Designing a minibinder for a Pectobacterium Hha/YmoA family protein

The target is a small nucleoid-associated regulatory protein of the Hha/YmoA family, from Pectobacterium. The site is mostly helical, with hydrophobic side chains set among charged and polar ones, and the binder is a 93-residue minibinder.

Target sequence: MDFKEKKEMHLYRLRKCSSRDTLEKVIEVGESKYSNEDLQAFNSAADHRLAEIIMGRRYDTIPPAVWTFVR

Starting binder: MSEEELKELVEKIDKILEKLKKKYKKERRLLTFLLSFKEDTKEEAKKEGITKEELLKYVLEYAKGMGKFRKFNLKVFKKASKEFIEAIKKALK

Folding the sequences together gives this model.
Amino acid sequence: MDFKEKKEMHLYRLRKCSSRDTLEKVIEVGESKYSNEDLQAFNSAADHRLAEIIMGRRYDTIPPAVWTFVR
Amino acid sequence: MSEEELKELVEKIDKILEKLKKKYKKERRLLTFLLSFKEDTKEEAKKEGITKEELLKYVLEYAKGMGKFRKFNLKVFKKASKEFIEAIKKALK
């Protein structure tokens, strides 16, 4: 399973989080659960979901300008 | 961008990342960024009607935005981003 497929699997699960507080708790658990390439994909999906929560919409690919608003 | 140009670019992008993964293997947060950067660049390159100039703008803006989002070691982040961007510029010639 390549990086994109792993990221998409993690993002599907992370999309159950609708608030930043919930997402941060799930990220903390996931960071201790995953390792190596799976952790890299998880962290990428977590960044993606955080951007979605802050912007209030879902994206297939986060537009580059959105990252300037995600703090 | 032509179908032939896109295929060559995608292959070059994969090769660029493999070199960077080896060079930065101990920089875990940077590797997450580089993997994301590569995959998002490849997906952007596949968009219908995208020009080489538009793709380069995307790559430059991506690195700028991610630098503000992530609290990386700025020197390492800037170096790795520059290496990826310059390799993309070369591949687009």

All the structures and outcomes here come from computation, with nothing measured at the bench.

Initially, the binder's second helix lies against target F3, K4, Q40, N43, S44 and T61. Its third helix meets target P64 and W67, and the following loop reaches target D47, L50 and V70. Changes are always in the binder, and each candidate is compared with the working design, meaning the best one so far.

The first candidate, G65->L, ranks worse. This third-helix glycine only grazes target P64, W67 and T68, and with leucine there no reliable complex is predicted. Glycine lets a helix approach its partner closely, so the likely problem is too little room for a bulky side chain.

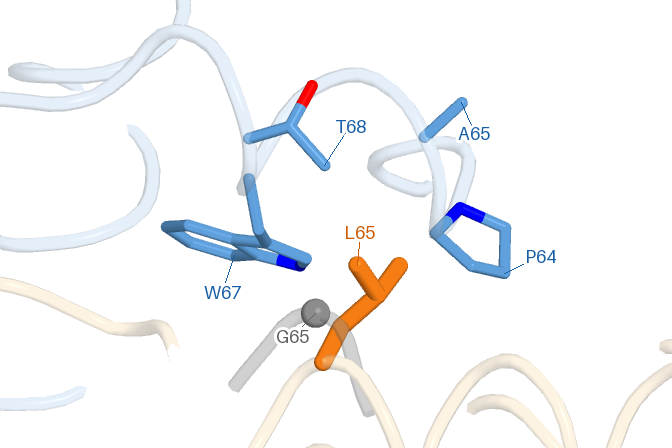
G65->L near target P64, W67 and T68, with the old side chain gray, the new one orange and target residues blue. Throughout, dashed lines are the polar contacts of just the one model drawn; the discussion ignores those that don't recur across predictions.

D40->P/F69->I is computed to be unfavorable. Binder D40 rests on target T61, while F69 in the loop covers target D47, L50, W67 and V70. The candidate has no dependable pose. Proline could disrupt the second helix, and isoleucine lacks the broad face of an aromatic ring, so either may be responsible.

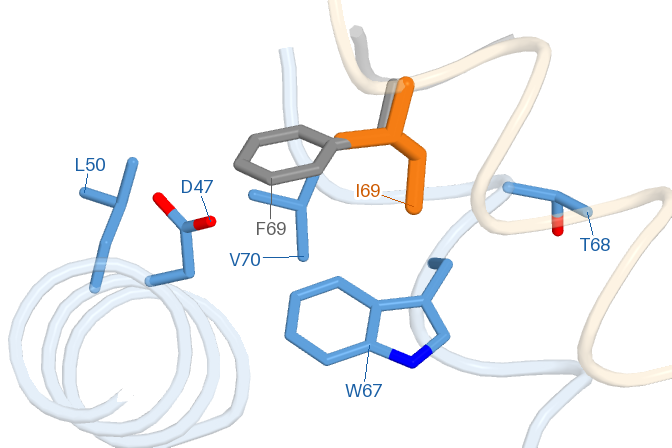
F69->I, overlaid on the earlier design's pose, beside target D47, L50, W67 and V70.

With M66->F/K68->E, the ranking is about the same. Methionine packs against target W67, whereas phenylalanine only brushes it. Position 68 remains marginal despite the charge reversal, lightly touching target W67 and V70 as well as T68. Meanwhile binder F33 picks up W67 and binder R70 reaches the target's last two residues, which may offset the lost packing. Neither change is kept.

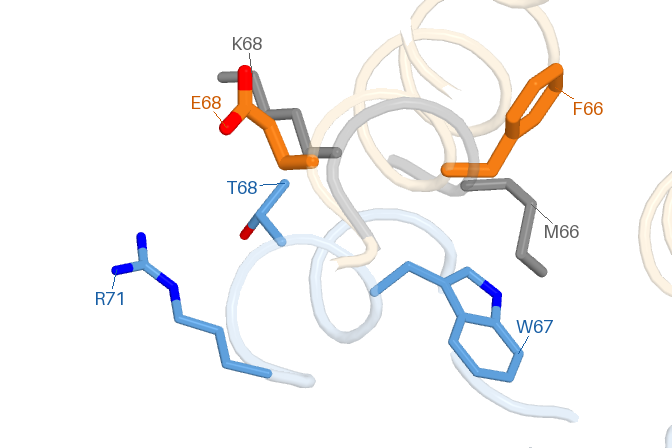
M66->F/K68->E with target W67, T68 and R71.

R70->P also ranks about level with the working design. The loop arginine's salt bridge to target D47 gives way to proline packing on target T68, V70 and R71. Binder R29, F33 and K71 gain contacts with target E31, W67 and L50 respectively, while binder M66 leaves W67 and F69 leaves D47. The salt bridge seems replaceable, but the starting design stays.

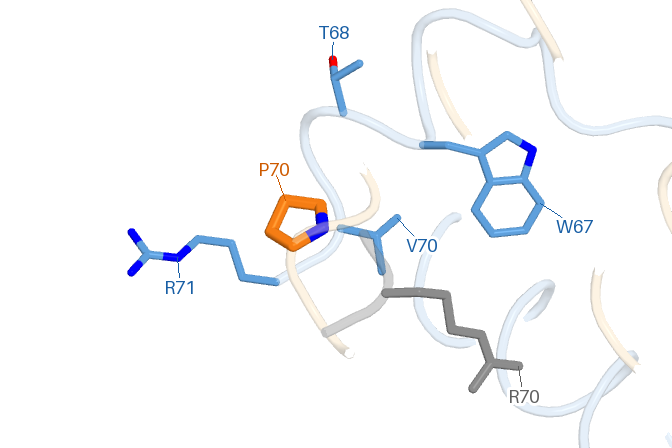
R70->P, with the old binder overlaid on the new pose, near target W67, T68, V70 and R71.

G65->W/R70->N is a poorer predicted binder and cannot be placed with confidence. The largest side chain replaces the glycine facing target P64, W67 and T68, and asparagine cannot form a salt bridge to target D47. Since proline gave up that bridge at no evident cost, crowding at 65 is the stronger suspect.

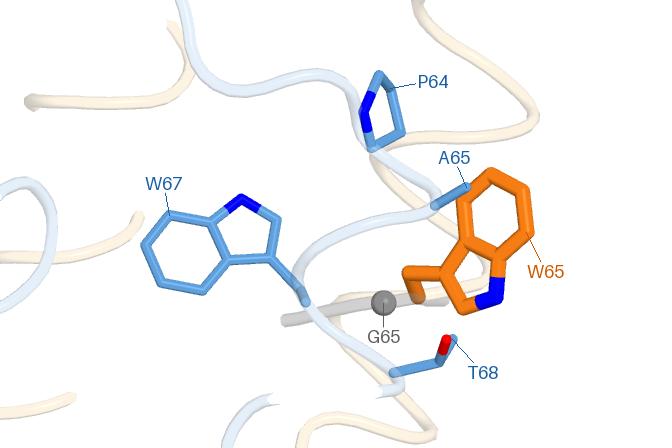
G65->W beside target P64, A65, W67 and T68.

G65->L/R70->N ranks lower, again without a trustworthy complex. The leucine facing target P64 and W67 was unfavorable by itself, so all this shows about asparagine is that it does not rescue it.

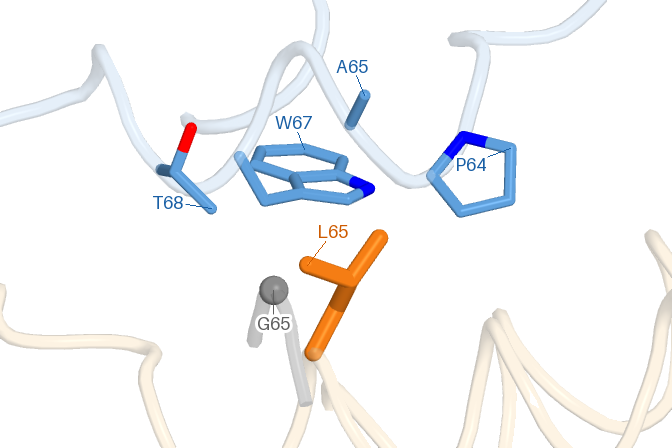
G65->L among target P64, A65, W67 and T68.

Next, S36->D/M66->F underperforms in silico. Binder S36 hydrogen bonds to target S44 and M66 packs on target W67, but the candidate has no clear binding mode. Phenylalanine at 66 was tolerated in another pairing, which points tentatively to the aspartate. A charge may be hard to accommodate where a small hydroxyl sat.

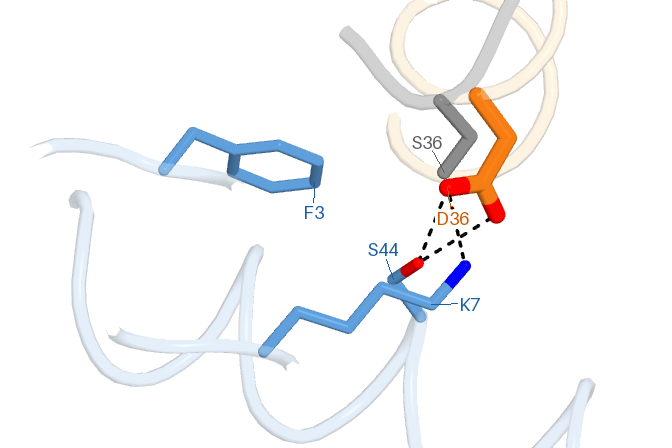
S36->D with target F3, K7 and S44.

Y62->Q/G65->L ranks worse. Both positions face target P64, where the tyrosine supplies the ring-against-proline packing common in interfaces. No convincing pose emerges, but with the leucine present, the glutamine's own effect cannot be read.

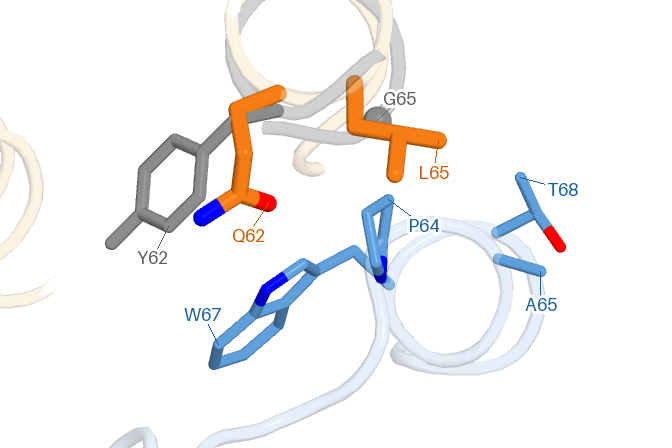
Y62->Q/G65->L around target P64, W67 and T68.

E43->F/Y58->Q is computed to be unfavorable. It removes the second helix's salt bridge to target K4 and the third helix's Y58 ring from target P64, and the predicted docking becomes unreliable. Each swap plausibly mismatches its surroundings, putting a hydrophobic ring by a charge and a polar amide by a proline.

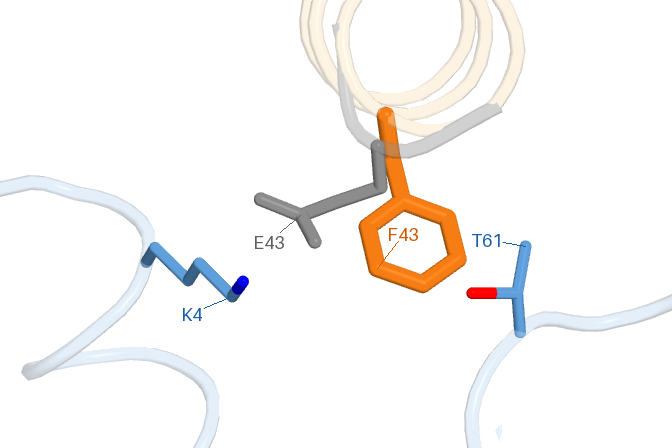
E43->F near target K4 and T61.

The candidate S36->I/F69->Y ranks lower and has no well-defined pose. Isoleucine cannot make the serine's hydrogen bond to target S44. Tyrosine keeps the ring that lies on target L50, W67 and V70, but brings a hydroxyl into that largely nonpolar patch. The pairing leaves open which matters more.

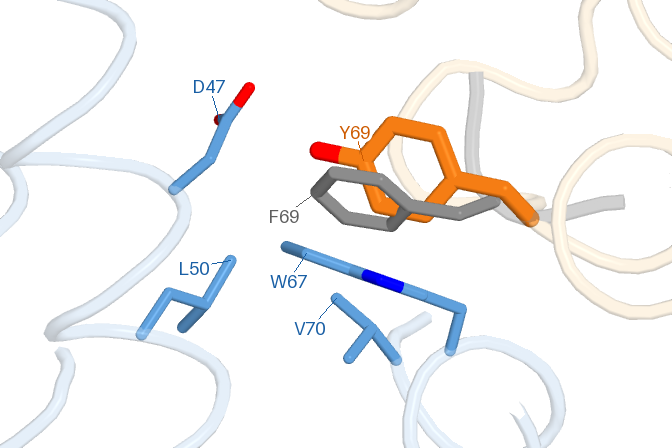
F69->Y against target D47, L50, W67 and V70.

Y58->N/K68->A gives a poorer predicted binder, with no secure placement on the target. Binder K68 hardly touches target T68 and has already been replaced without evident harm. I would therefore suspect the loss of Y58's packing on target P64, although alanine at 68 is not tested alone.

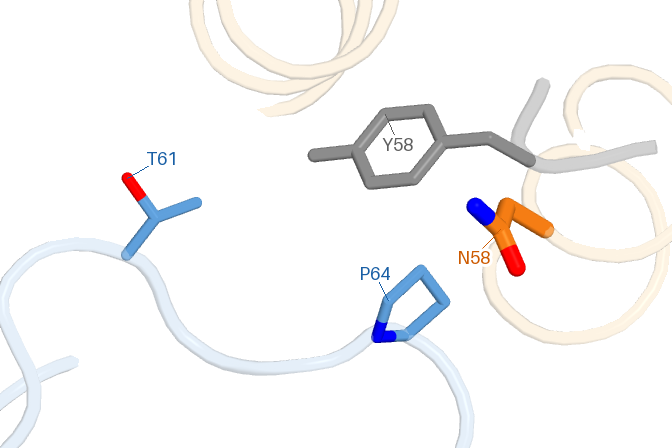
Y58->N next to target T61 and P64.

S36->I/E39->W underperforms in silico. Both changes add bulk to the second helix, where S36 bonds to target S44 and E39 leans on target F3. There is no credible complex to inspect. Every candidate replacing S36 has ranked lower, which suggests a need for a small polar residue, though each carried a second change.

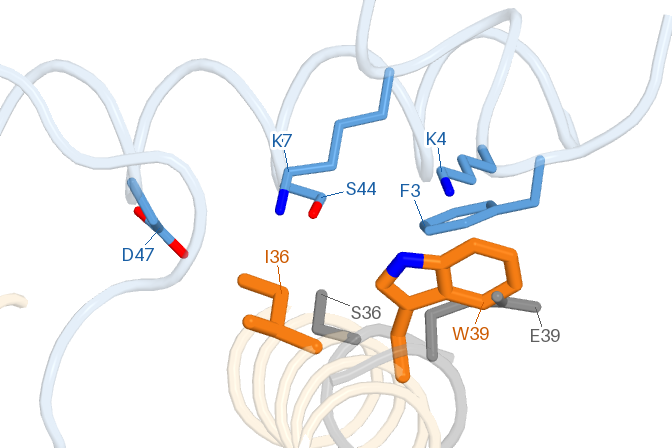
S36->I/E39->W with target F3, K4, K7, S44 and D47.

Y58->K/Y62->I ranks worse. The two tyrosines sit a helical turn apart and both pack on target P64. Without them the pose is uncertain, perhaps because neither a flexible lysine nor a branched isoleucine offers the proline a flat surface.

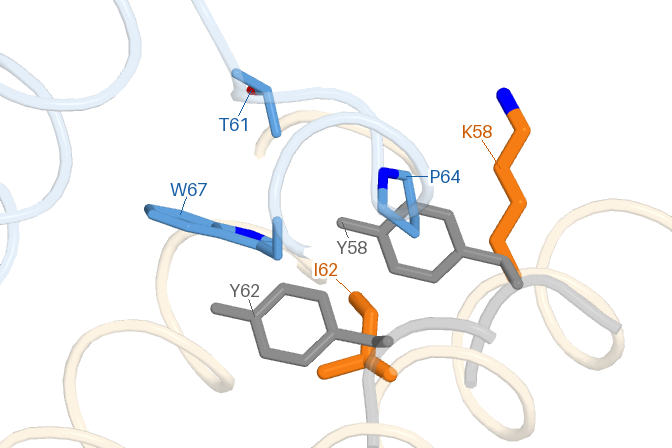
Y58->K/Y62->I, overlaid on the earlier design's pose, near target T61, P64 and W67.

E39->H/R70->K ranks far better. Histidine keeps the glutamate's contact with target F3 and also packs on target K4. Lysine at 70 gives up the salt bridge to target D47, instead packing on target R71 and forming a backbone-to-backbone hydrogen bond with target V70. Elsewhere, binder R28 pairs with target E31, and target W67 trades binder M66 for packing from F33 and a hydrogen bond from Y62.

A compact ring may suit the spot beside target F3, and the loop may settle better on the target's tail. Neither change is isolated, and some of these contacts also appeared in candidates that ranked level, so the credit cannot be divided. Both changes enter the working design.

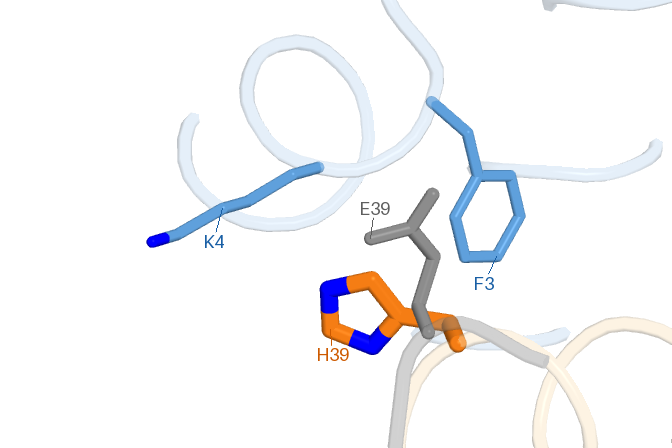
E39->H beside target F3 and K4.

On that background, R28->L ranks far lower. The second-helix arginine forms a salt bridge with target E31, which leucine cannot do, and no reliable pose remains. Because this is a single change, it is good evidence that the position matters, probably by offering positive charge to that glutamate. R28 stays.

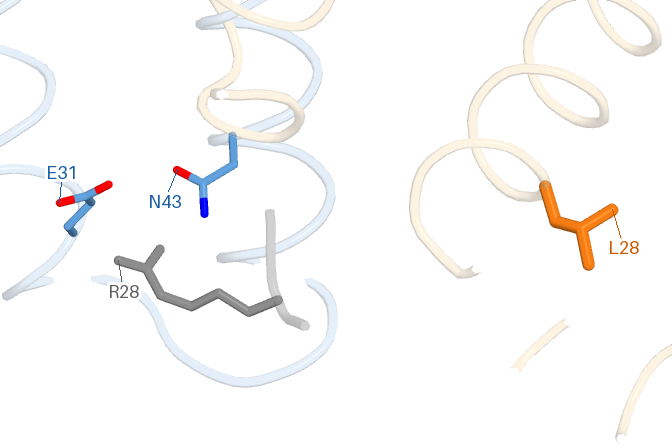
R28->L, overlaid on the earlier design's pose, near target E31 and N43.

K71->R outperforms the working design in silico by a wide margin. The loop lysine has a salt bridge to target D47, packing on target L50 and a backbone hydrogen bond to target V70. Arginine retains the first two and adds packing on the target's own R71, while that hydrogen bond drops out and a like charge, target R20, is now close. Its longer reach and flat guanidinium group may fill the site well enough to outweigh the repulsion. This change is carried forward.

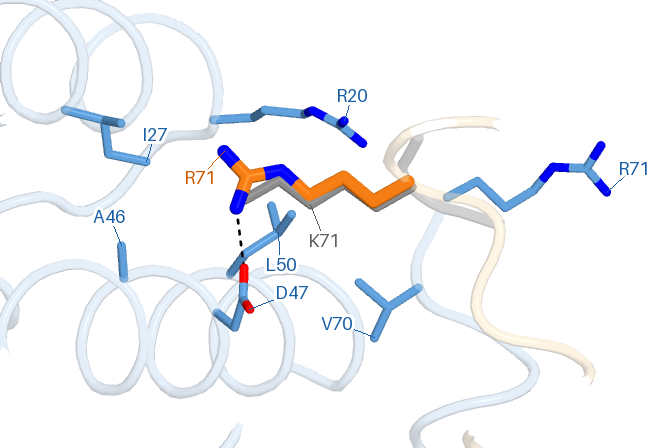
K71->R among target R20, D47, L50, V70 and R71.

G65->A/F72->H is a better predicted binder. Alanine grazes target P64, W67 and T68 just as glycine did, and histidine in the loop touches target D47 as lightly as phenylalanine did. The visible difference is that binder R71 switches its salt bridge from target D47 to E24, so the changed residues' own contacts do not explain the gain. Alanine favors helices and is evidently small enough here, but either change could be helping. Both join the working design.

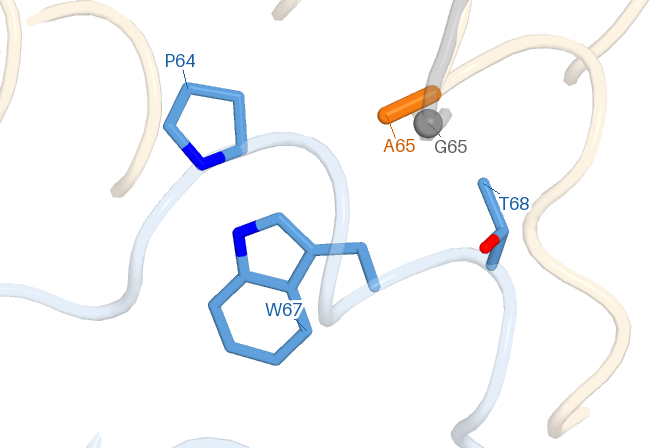
G65->A facing target P64, W67 and T68.

K68->F/R71->H ranks far worse. Phenylalanine packs on target T68, as the lysine now does. Histidine keeps contact with target L50 and R71 and hydrogen bonds to the latter's backbone, but loses the salt bridge to target E24 and the backbone bond to target V70. Binder Y62 also loses its hydrogen bond to target W67. New contacts from binder E61 and K70, and fewer close like charges, do not compensate. The shorter, mostly neutral residue at 71 is a plausible cause, though it is not changed alone.

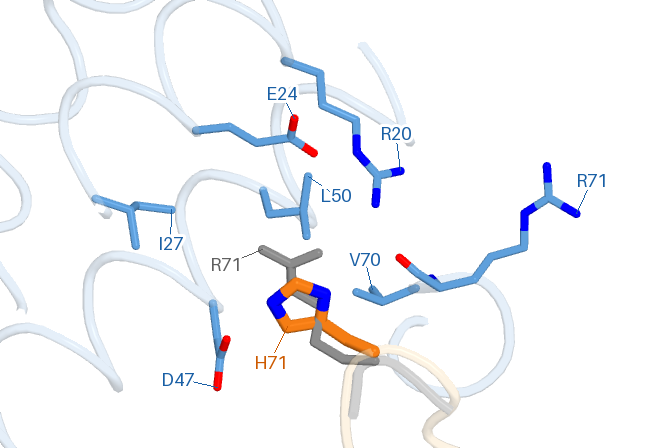
R71->H with target R20, E24, L50, V70 and R71.

R71->V is computed to be strongly unfavorable. Valine packs on target V70 and R71 but reaches neither L50 nor E24, and the backbone hydrogen bond is gone. Taken with lysine and histidine, this suggests that position 71 needs length and positive charge, best supplied by arginine.

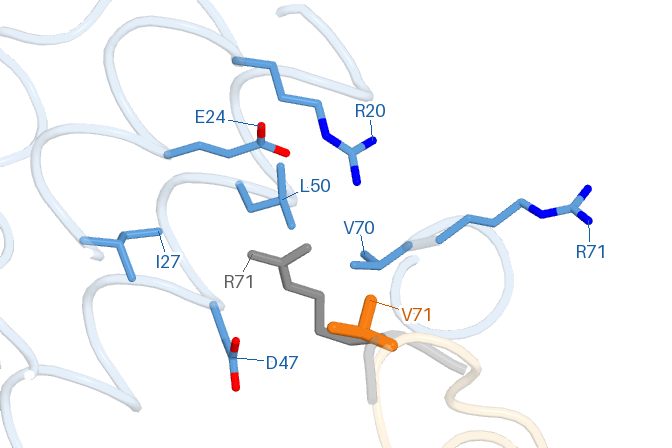
R71->V with target R20, E24, L50, V70 and R71.

The best design overall carries E39->H/G65->A/R70->K/K71->R/F72->H. It ranks far better than the start, and its interface is predicted with confidence.

Final binder: MSEEELKELVEKIDKILEKLKKKYKKERRLLTFLLSFKHDTKEEAKKEGITKEELLKYVLEYAKAMGKFKRHNLKVFKKASKEFIEAIKKALK

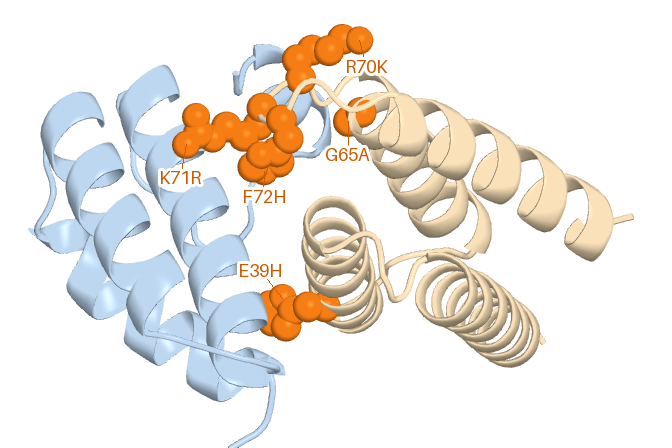
The whole final complex, with the target pale blue, the binder pale orange and side chains that differ from the start as orange spheres.

So what does this target want? The predictions most clearly favor arginine at binder 71, lying on target L50 and R71 with an acidic partner in reach, even with target R20 nearby. They also favor arginine at 28, near target E31, although neighboring R29 makes that salt bridge in the final model. Binder 65 should stay small, glycine or alanine, where it faces target P64, W67 and T68.

The remaining preferences rest on paired changes or modelled contacts. They point to aromatic binder residues around target P64, W67 and V70, namely F33, Y58, Y62 and F69. Along the second helix, they favor a small hydroxyl at 36 for target S44, an acid at 43 for target K4, and histidine at 39 beside target F3, accompanied by lysine at 70. Binder T32, L35 and D40 complete that face, while 66 and 68 look more tolerant.

The predictions argue against bulk at 65, a short residue at 71 and leucine at 28, and more tentatively against replacing S36 or stripping the aromatic rings from the interface.